Target, polysaccharide deacetylase: MAEGYVQHQKKQADKIIRITERLYMERGMEGFTIGDIADGAEITRATVYNYFSCKEDILWAIFFGKMDGLLLRLNEKFKDANTTFERLRAYAEANYEYYNEDPTFAIFFDLFHTIFATANAKPEDFWDNPYNTSNWRPGKTIRMFTEHFHDGSVKADLDPDSTVVSYYYAFLGTVSFTFKNKDELSKFYGLDYLKVARTQIEWILQSIKA

Starting minibinder: MLERAARAVYRSFSVEPRDELERLLRELREFKEAVSAAIDDWFEGRSDLTVEEAQQYAAVKFSLALSIKEVERKLAAQ

In silico complex, binder last:
């Protein structure tokens, strides 16, 4: 009974999130209302408001849901990654698999960084968000690679923090930019955007490898 | 622990007296902390939970967070 209620809440919230993502991708932020979301989910506006205060809250929920998807794949890849270098490569492979499954991740990940960089939001507002079910935060992700960094698999002269942060932001930048230009890459060069991003990341990984 | 957390979520809809709401809020927060720690352990490879079990923890965390906000709203309204 209590477990059934918890599952019902999650299913309802997930439905609202899916409908909102579709409307956002089709029409942009200004092209739909809470009423449109309620109609698409076949519920009342009051029911939507039981879960979310406004459209922006749902956009955050979309982002956190996509981060959950990435983190699940990373957990799977990390089971076979026993060195720092293997973990860095596993991070890339989890991302490539996830972007192939859900290319819109690049849009929402970029949107998050844009909004976060320009908002006066307090960090606790993000980490305590009900939709951050995976406890995502950048510092925790960075520690996954910097703990025991120098295990012989990476160049001995690399600084752990700067190397991992640089790798993370290089990944974000190349995937976001190639995705934004995927039609140009395909039309003019015959290249898939992830292949271009993967090529760049492989150069970086080779420069890190012992 | 998940069953007890889910029951606390369910009680958050019916509890009204201020002192009981305050006790429930503390209980909800304690469960959320414990569930969050279990999720962290799973992502960091320190847990024997299956993917399905970890997803159950995530669902309960979501409901705990919503119940905490609702109980906080009820207390503020008093």
């Amino acid at each position: 009974m209590a477990e059934g209620y918890v599952q019902h809440q999650k299913k309802q919230a997930d439905k609202i999130i899916r409908i909102t993502e579709r409307l956002y991708m089709e029409r942009g932020m200004e092209g739909f209302t809470i009423g449109d979301i309620a109609d698409g989910a076949e519920i009342t506006r009051a029911t939507v408001y039981n879960y979310f205060s406004c459209k922006e809250d749902i956009l955050w929920a979309i982002f956190f849901g996509k981060m959950d998807g990435l983190l699940l794949r990373l957990n799977e890849k990390f089971k076979d990654a026993n060195t720092t270098f293997e973990r860095l490569r596993a991070y890339a492979e989890a991302n490539y698999e996830y972007y192939n499954e859900d290319p819109t991740f690049a849009i929402f990940f970029d949107l998050f960084h844009t909004i976060f960089a320009t908002a006066n939001a307090k960090p606790e507002d993000f980490w305590d968000n009900p939709y951050n079910t995976s406890n995502w935060r950048p510092g925790k992700t960075i520690r996954m690679f910097t703990e025991h960094f120098h295990d012989g698999s990476v160049k001995a002269d690399l600084d752990p923090d700067s190397t991992v942060v640089s790798y993370y932001y290089a990944f974000l930048g190349t995937v976001s930019f190639t995705f934004k230009n995927k039609d140009e890459l395909s039309k003019f060069y015959g290249l898939d955007y992830l292949k271009v991003a993967r090529t760049q990341i492989e150069w970086i990984l080779q420069s890190i490898k012992a | 622990m998940l069953e007890r957390a889910a029951r606390a979520v369910y009680r958050s809809f019916s509890v009204e007296p201020r002192d009981e709401l305050e006790r429930l809020l503390r209980e909800l927060r304690e469960f959320k902390e414990a569930v969050s720690a279990a999720i962290d352990d799973w992502f960091e490879g320190r847990s024997d939970l299956t993917v399905e079990e970890a997803q159950q923890y995530a669902a309960v965390k979501f409901s705990l967070a919503l119940s905490i906000k609702e109980v906080e709203r009820k207390l503020a309204a008093q």

All structures and binding outcomes described here come from computation, not from measurement.

## Design 1

We need a binder at least as good as the starting sequence, our first template. Does F13G/L66F clear that bar?

Result: No, it is predicted to fall short. In binder helix 1, Phe13 rests against target Tyr5, a contact that glycine loses. In helix 3, Phe66 keeps the leucine's contact with target Tyr51 and adds Gln9. Glycine may both uncover Tyr5 and loosen the helix, but neither replacement is tested alone.

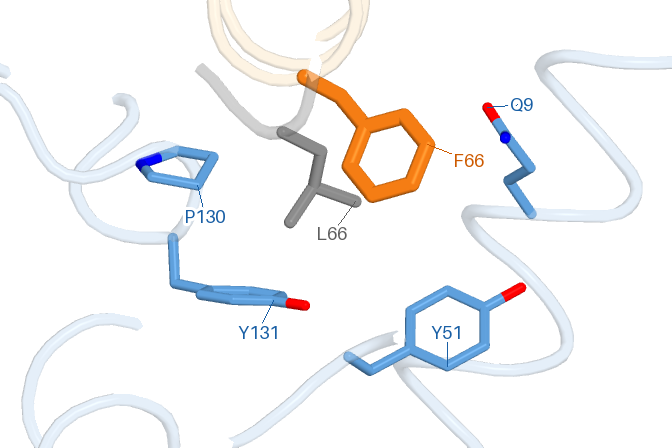
L66F near Gln9, Tyr51, Pro130 and Tyr131, with the old side chain gray, the new one orange and target residues blue. These views use one predicted model apiece and draw its polar contacts as dashes; some don't hold up in repeat predictions, and the text doesn't count them.

## Design 2

Evaluate A58S: better binder, worse binder, or equivalent?

Result: Equivalent, by prediction. Alanine and serine at this helix 3 position both just graze target Thr133, and the hydroxyl finds no hydrogen-bond partner on the target. Binder Tyr10 picks up target Met1 without evident benefit, so the template stays.

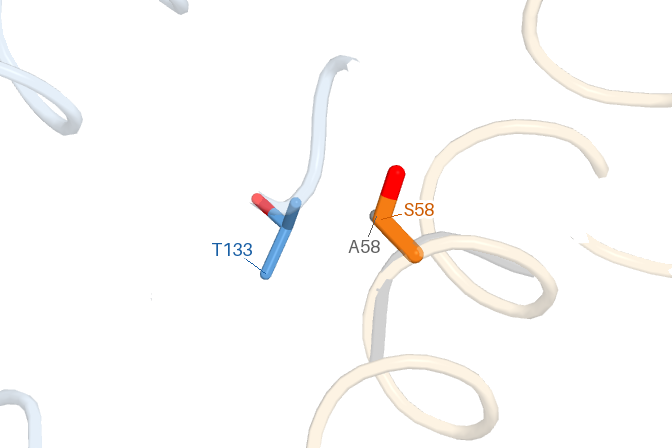
A58S beside target Thr133.

## Design 3

Would F13R bind the target more weakly than the template, or more strongly?

Result: More strongly, the prediction says. Arginine lies against target Tyr5 just as phenylalanine does, so the contacts alone do not explain the gain. Its long chain may cover the ring while its charged tip suits the surrounding water. F13R joins the template.

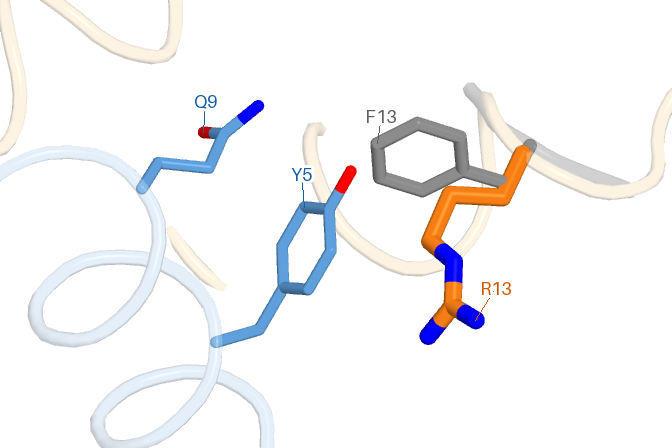
F13R with target Tyr5 and Gln9.

## Design 4

Should we worry that K61A might harm binding?

Result: Yes, binding is predicted to worsen. From helix 3, binder Lys61 hydrogen-bonds to Asn135 and the backbone of Asn132 in a target loop, and leans on Thr133. Alanine keeps only the Thr133 contact, and binder Phe62 also loses target Gln9. The missing hydrogen bonds are the likely cost, and Lys61 stays.

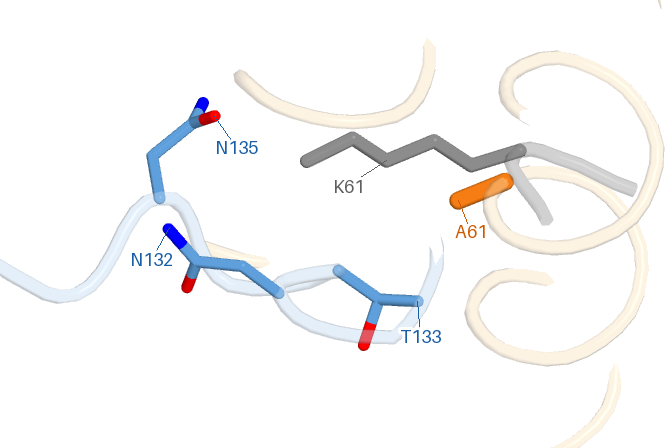
K61A with target Asn132, Thr133 and Asn135.

## Design 5

Does V9P/K69G at least match the template?

Result: No, it is predicted to fall far short. Pro9 still meets target Tyr5, as valine does, but its helix 1 neighbours let go: Tyr10 loses target Ala2 and Tyr5, and Arg13 loses Tyr5. Position 69 in helix 3 has no lasting target contact before or after. Proline and glycine both tend to destabilize helices, so either could contribute, and neither is kept.

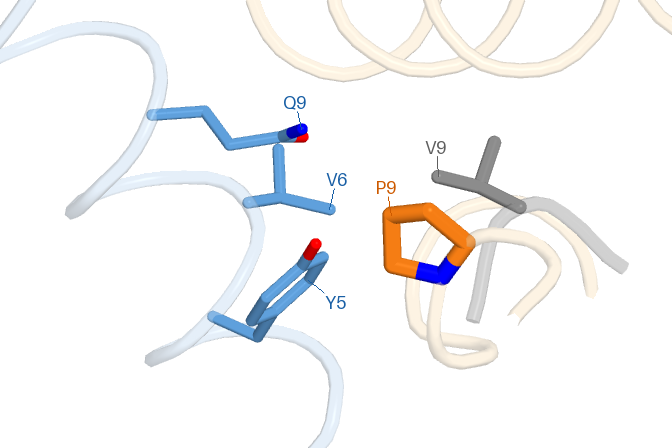
V9P with target Tyr5, Val6 and Gln9.

## Design 6

Does F62L make a better binder, a worse one, or an equivalent one?

Result: A better binder, as modelled. In helix 3, Phe62 touches Gln9, Lys10 and Ala13 on a target helix, plus Pro130 and Tyr131 on the target loop. Leucine keeps only Lys10, Pro130 and Tyr131. Despite touching less, a smaller hydrophobic side chain may fit more comfortably between helix and loop. F62L joins the template.

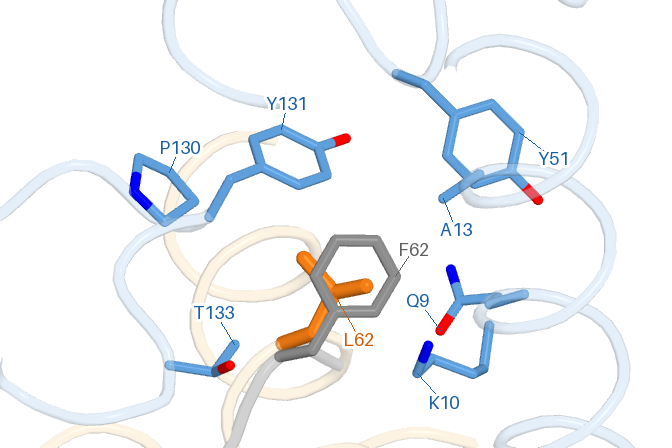
F62L among target Gln9, Lys10, Ala13, Pro130 and Tyr131.

## Design 7

Would S63M weaken binding or strengthen it?

Result: Weaker binding is expected. Ser63 in binder helix 3 sits against target Val6 and hydrogen-bonds to Gln9. Methionine touches both but gives up the bond, and binder Leu66 loses target Tyr51. New contacts from binder Arg7 to target Ala2 and binder Trp42 to target Asn75 apparently do not compensate. The site seems to suit a small polar residue, and Ser63 stays.

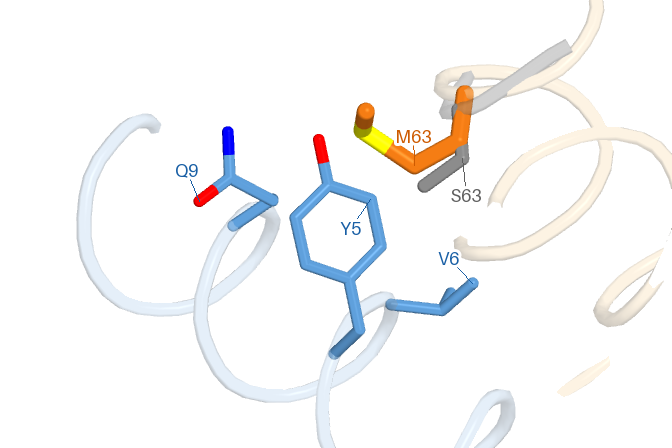
S63M with target Tyr5, Val6 and Gln9.

## Design 8

Is S36E a cause for concern?

Result: No, it seems to leave predicted binding alone. Ser36 in binder helix 2 has a backbone hydrogen bond with target Asn135, whereas glutamate simply rests against that residue. The trade appears roughly even, and the template keeps serine.

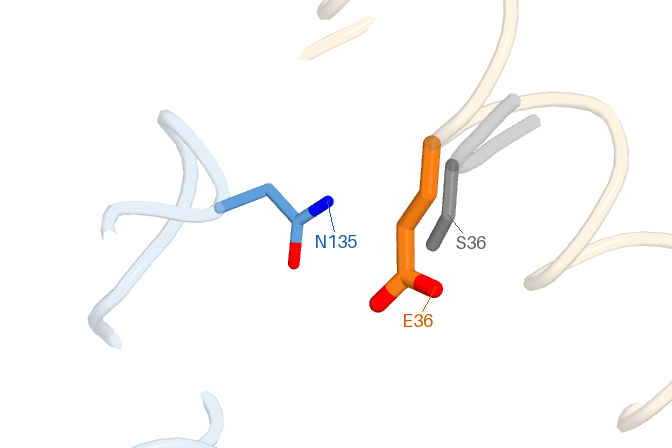
S36E beside target Asn135.

## Design 9

The template sets the bar. Does L62Y clear it?

Result: No, it misses by a wide margin in the prediction. Tyrosine keeps target Lys10, Pro130 and Tyr131 and regains Gln9 and Ala13, the same partners phenylalanine has. Both aromatic residues trail leucine, which suggests that a ring crowds this space, and tyrosine may also pay for burying its hydroxyl. Leu62 stays.

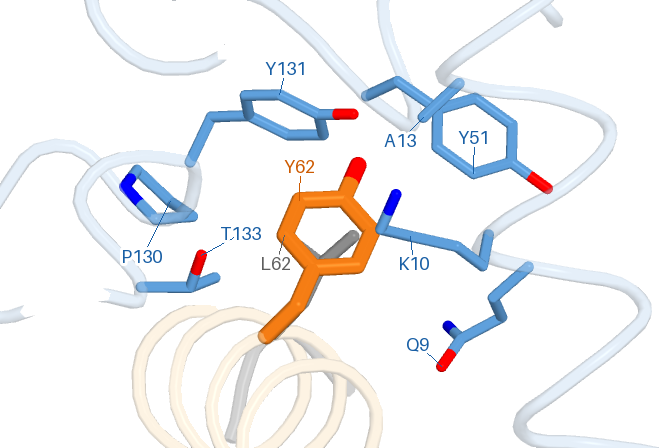
L62Y among target Gln9, Lys10, Ala13, Pro130 and Tyr131.

## Design 10

Evaluate A58M/A59V: better, worse, or equivalent?

Result: Better, by prediction. Both helix 3 alanines only skim the target. Met58 reaches target Asp68, Thr133 and Ser134, while Val59 settles against target Lys10, and binder Phe43 gains target Asn75. The larger nonpolar side chains probably fill space that alanine leaves empty, although the credit cannot be divided between them. Both join the template.

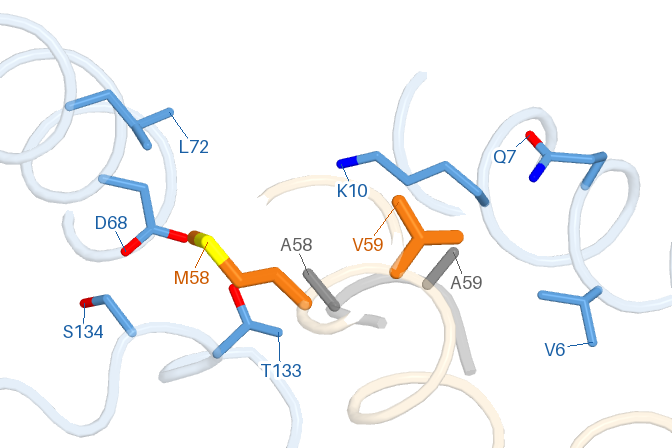
A58M/A59V with target Val6, Gln7, Lys10, Asp68, Thr133 and Ser134.

## Design 11

Would D40P bind more weakly than the template, or more strongly?

Result: More weakly, as computed. Asp40 in binder helix 2 touches and hydrogen-bonds to target Asn135, while proline holds no stable contact. Binder Phe43 shifts from target Asn75 and Ser134 to Trp136 and Lys140, and binder Gln56 loses its hydrogen bond to target Gln7. Beyond removing a polar group, proline may distort the helix. Asp40 stays.

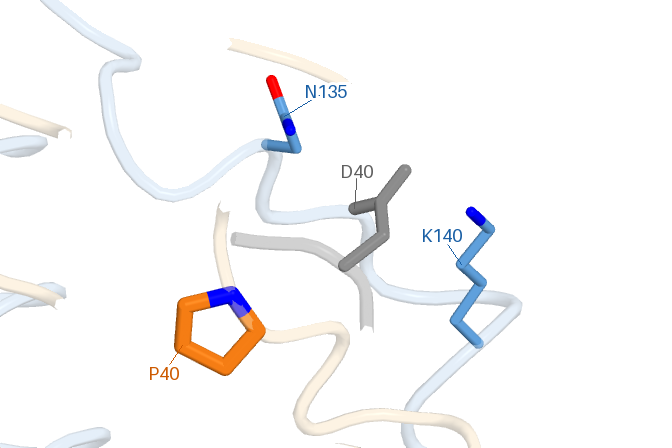
D40P with target Asn135 and Lys140.

## Design 12

Should we worry about Y10R/M58A?

Result: Yes, binding is predicted to worsen greatly. Tyr10 in binder helix 1 covers target Met1, Ala2 and Tyr5, whereas arginine only brushes Ala2. Ala58 gives up target Asp68 and Ser134 and scarcely reaches Thr133. Thinning two separate patches at once plausibly explains the drop, though each one's share is unknown. The template is unchanged.

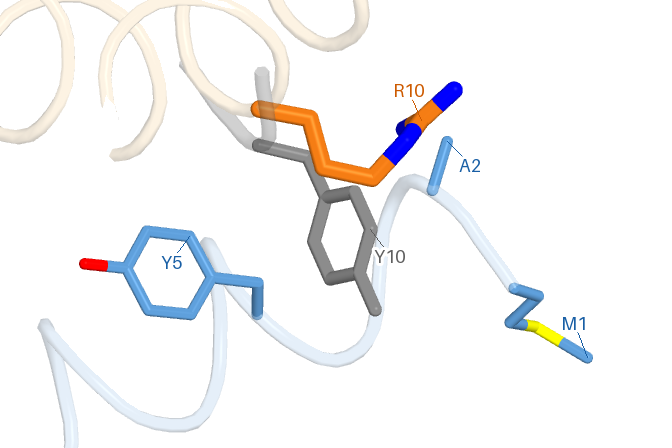
Y10R with target Met1, Ala2 and Tyr5.

## Design 13

Is A6S/E44D at least as good as the template?

Result: Yes, it is predicted to match it. Ser6 in helix 1 touches target Ala2, as alanine does. In helix 2, Glu44 has no steady partner and Asp44 only grazes target Lys140. Both replacements are chemically mild and seem to disturb little, but neither is carried forward.

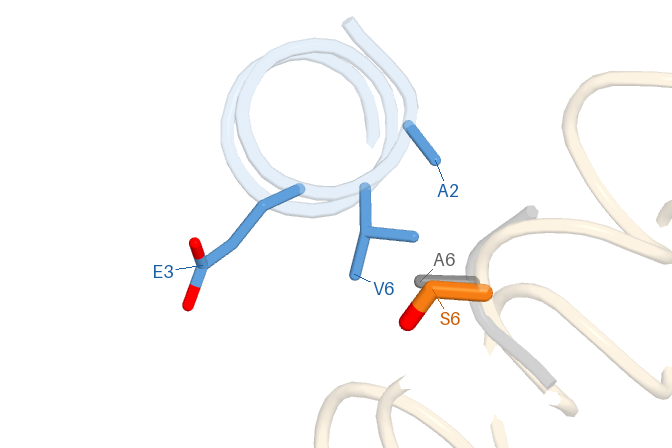
A6S with target Ala2, Glu3 and Val6.

## Design 14

Is F43Y/A65R a better, worse or equivalent binder?

Result: A much worse binder, as modelled. Phe43 in helix 2 lies against target Leu71, Asn75 and Ser134; tyrosine keeps Leu71 but trades the others for Lys140 and Met144. In helix 3, Arg65 retains alanine's contact with target Pro130 and hydrogen-bonds to the backbone of Asp128. Meanwhile binder Gln56, Met58 and Leu66 lose target Gln7, Asp68 and Pro130, respectively. Added bulk at either site may displace helix 3, and neither replacement is kept.

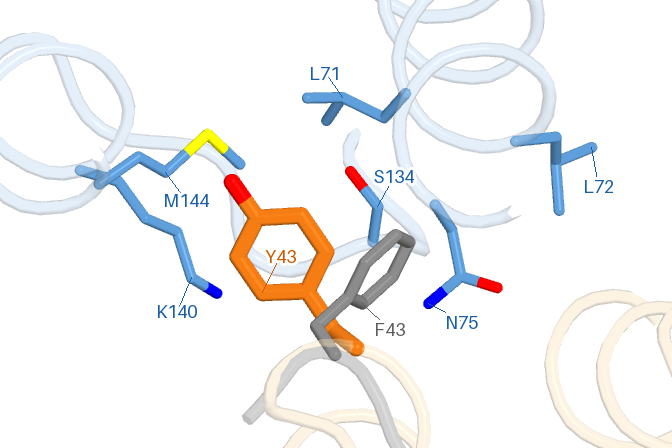
F43Y with target Leu71, Asn75, Ser134, Lys140 and Met144.

## Design 15

Would F43L/K61I weaken binding or strengthen it?

Result: Far weaker binding is expected. In the template, Phe43 touches target Leu71, Asn75 and Ser134, and Lys61 hydrogen-bonds to target Asn132 and Asn135. This design cannot be placed reliably on the target, so its contacts are unknown. Isoleucine's side chain cannot make lysine's bonds, echoing K61A, and leucine offers less surface than phenylalanine, but these explanations are inferences. The template stays.

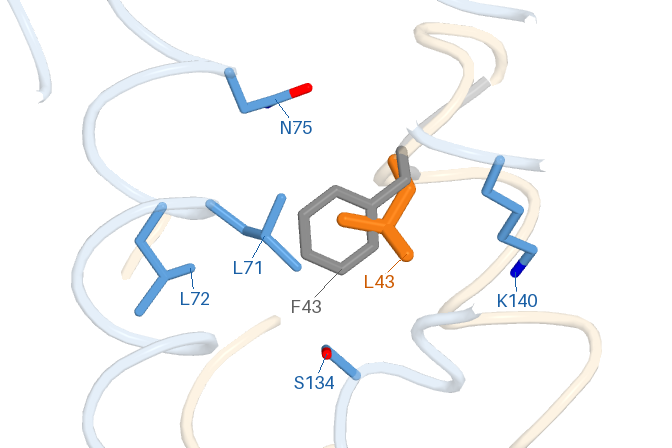
F43L laid onto the template's pose, with target Leu71, Leu72, Asn75, Ser134 and Lys140.

## What this target wants

The best design carries F13R/A58M/A59V/F62L and is predicted to bind far better than the start, with a confidently modelled interface.

Final sequence: MLERAARAVYRSRSVEPRDELERLLRELREFKEAVSAAIDDWFEGRSDLTVEEAQQYMVVKLSLALSIKEVERKLAAQ

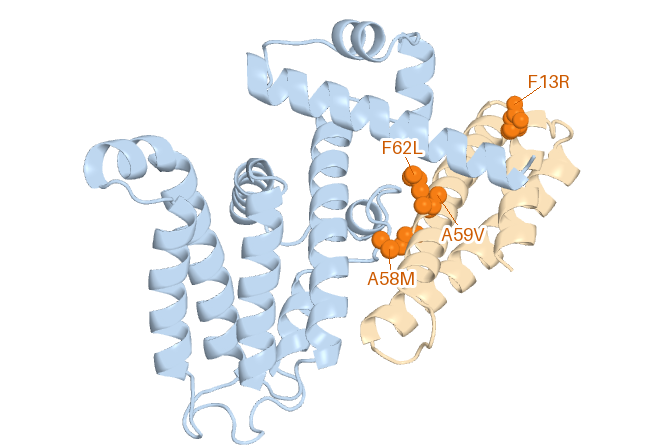
The whole final complex, with the target pale blue, the binder pale orange and side chains that differ from the start as orange spheres.

The predictions favor a binder that covers the target's first helix while holding the loop from Pro130 to Asn135. In binder helix 1, Val9, Tyr10 and Arg13 gather around target Tyr5, with arginine preferred to phenylalanine at 13. In helix 2, Asp40 hydrogen-bonds to target Asn135, and the aromatic Trp42 and Phe43 cover target Leu71, Leu72 and Asn75.

In binder helix 3, they favor the nonpolar pair Met58 and Val59 over two alanines, a hydrogen-bonding lysine at 61, a medium aliphatic residue such as leucine at 62, and a small polar serine at 63. Binder positions 6, 36 and 44 tolerate the replacements tried.

The predictions disfavor aromatic rings at 62, the loss of hydrogen bonds at 40, 61 or 63, and designs that put proline or glycine into the helices. Paired replacements that disturb binder Tyr10, Phe43 or Ala65 also fare badly, although those positions are never tested alone. Overall, they favor side chains that fit their site over ones that merely touch more of the target.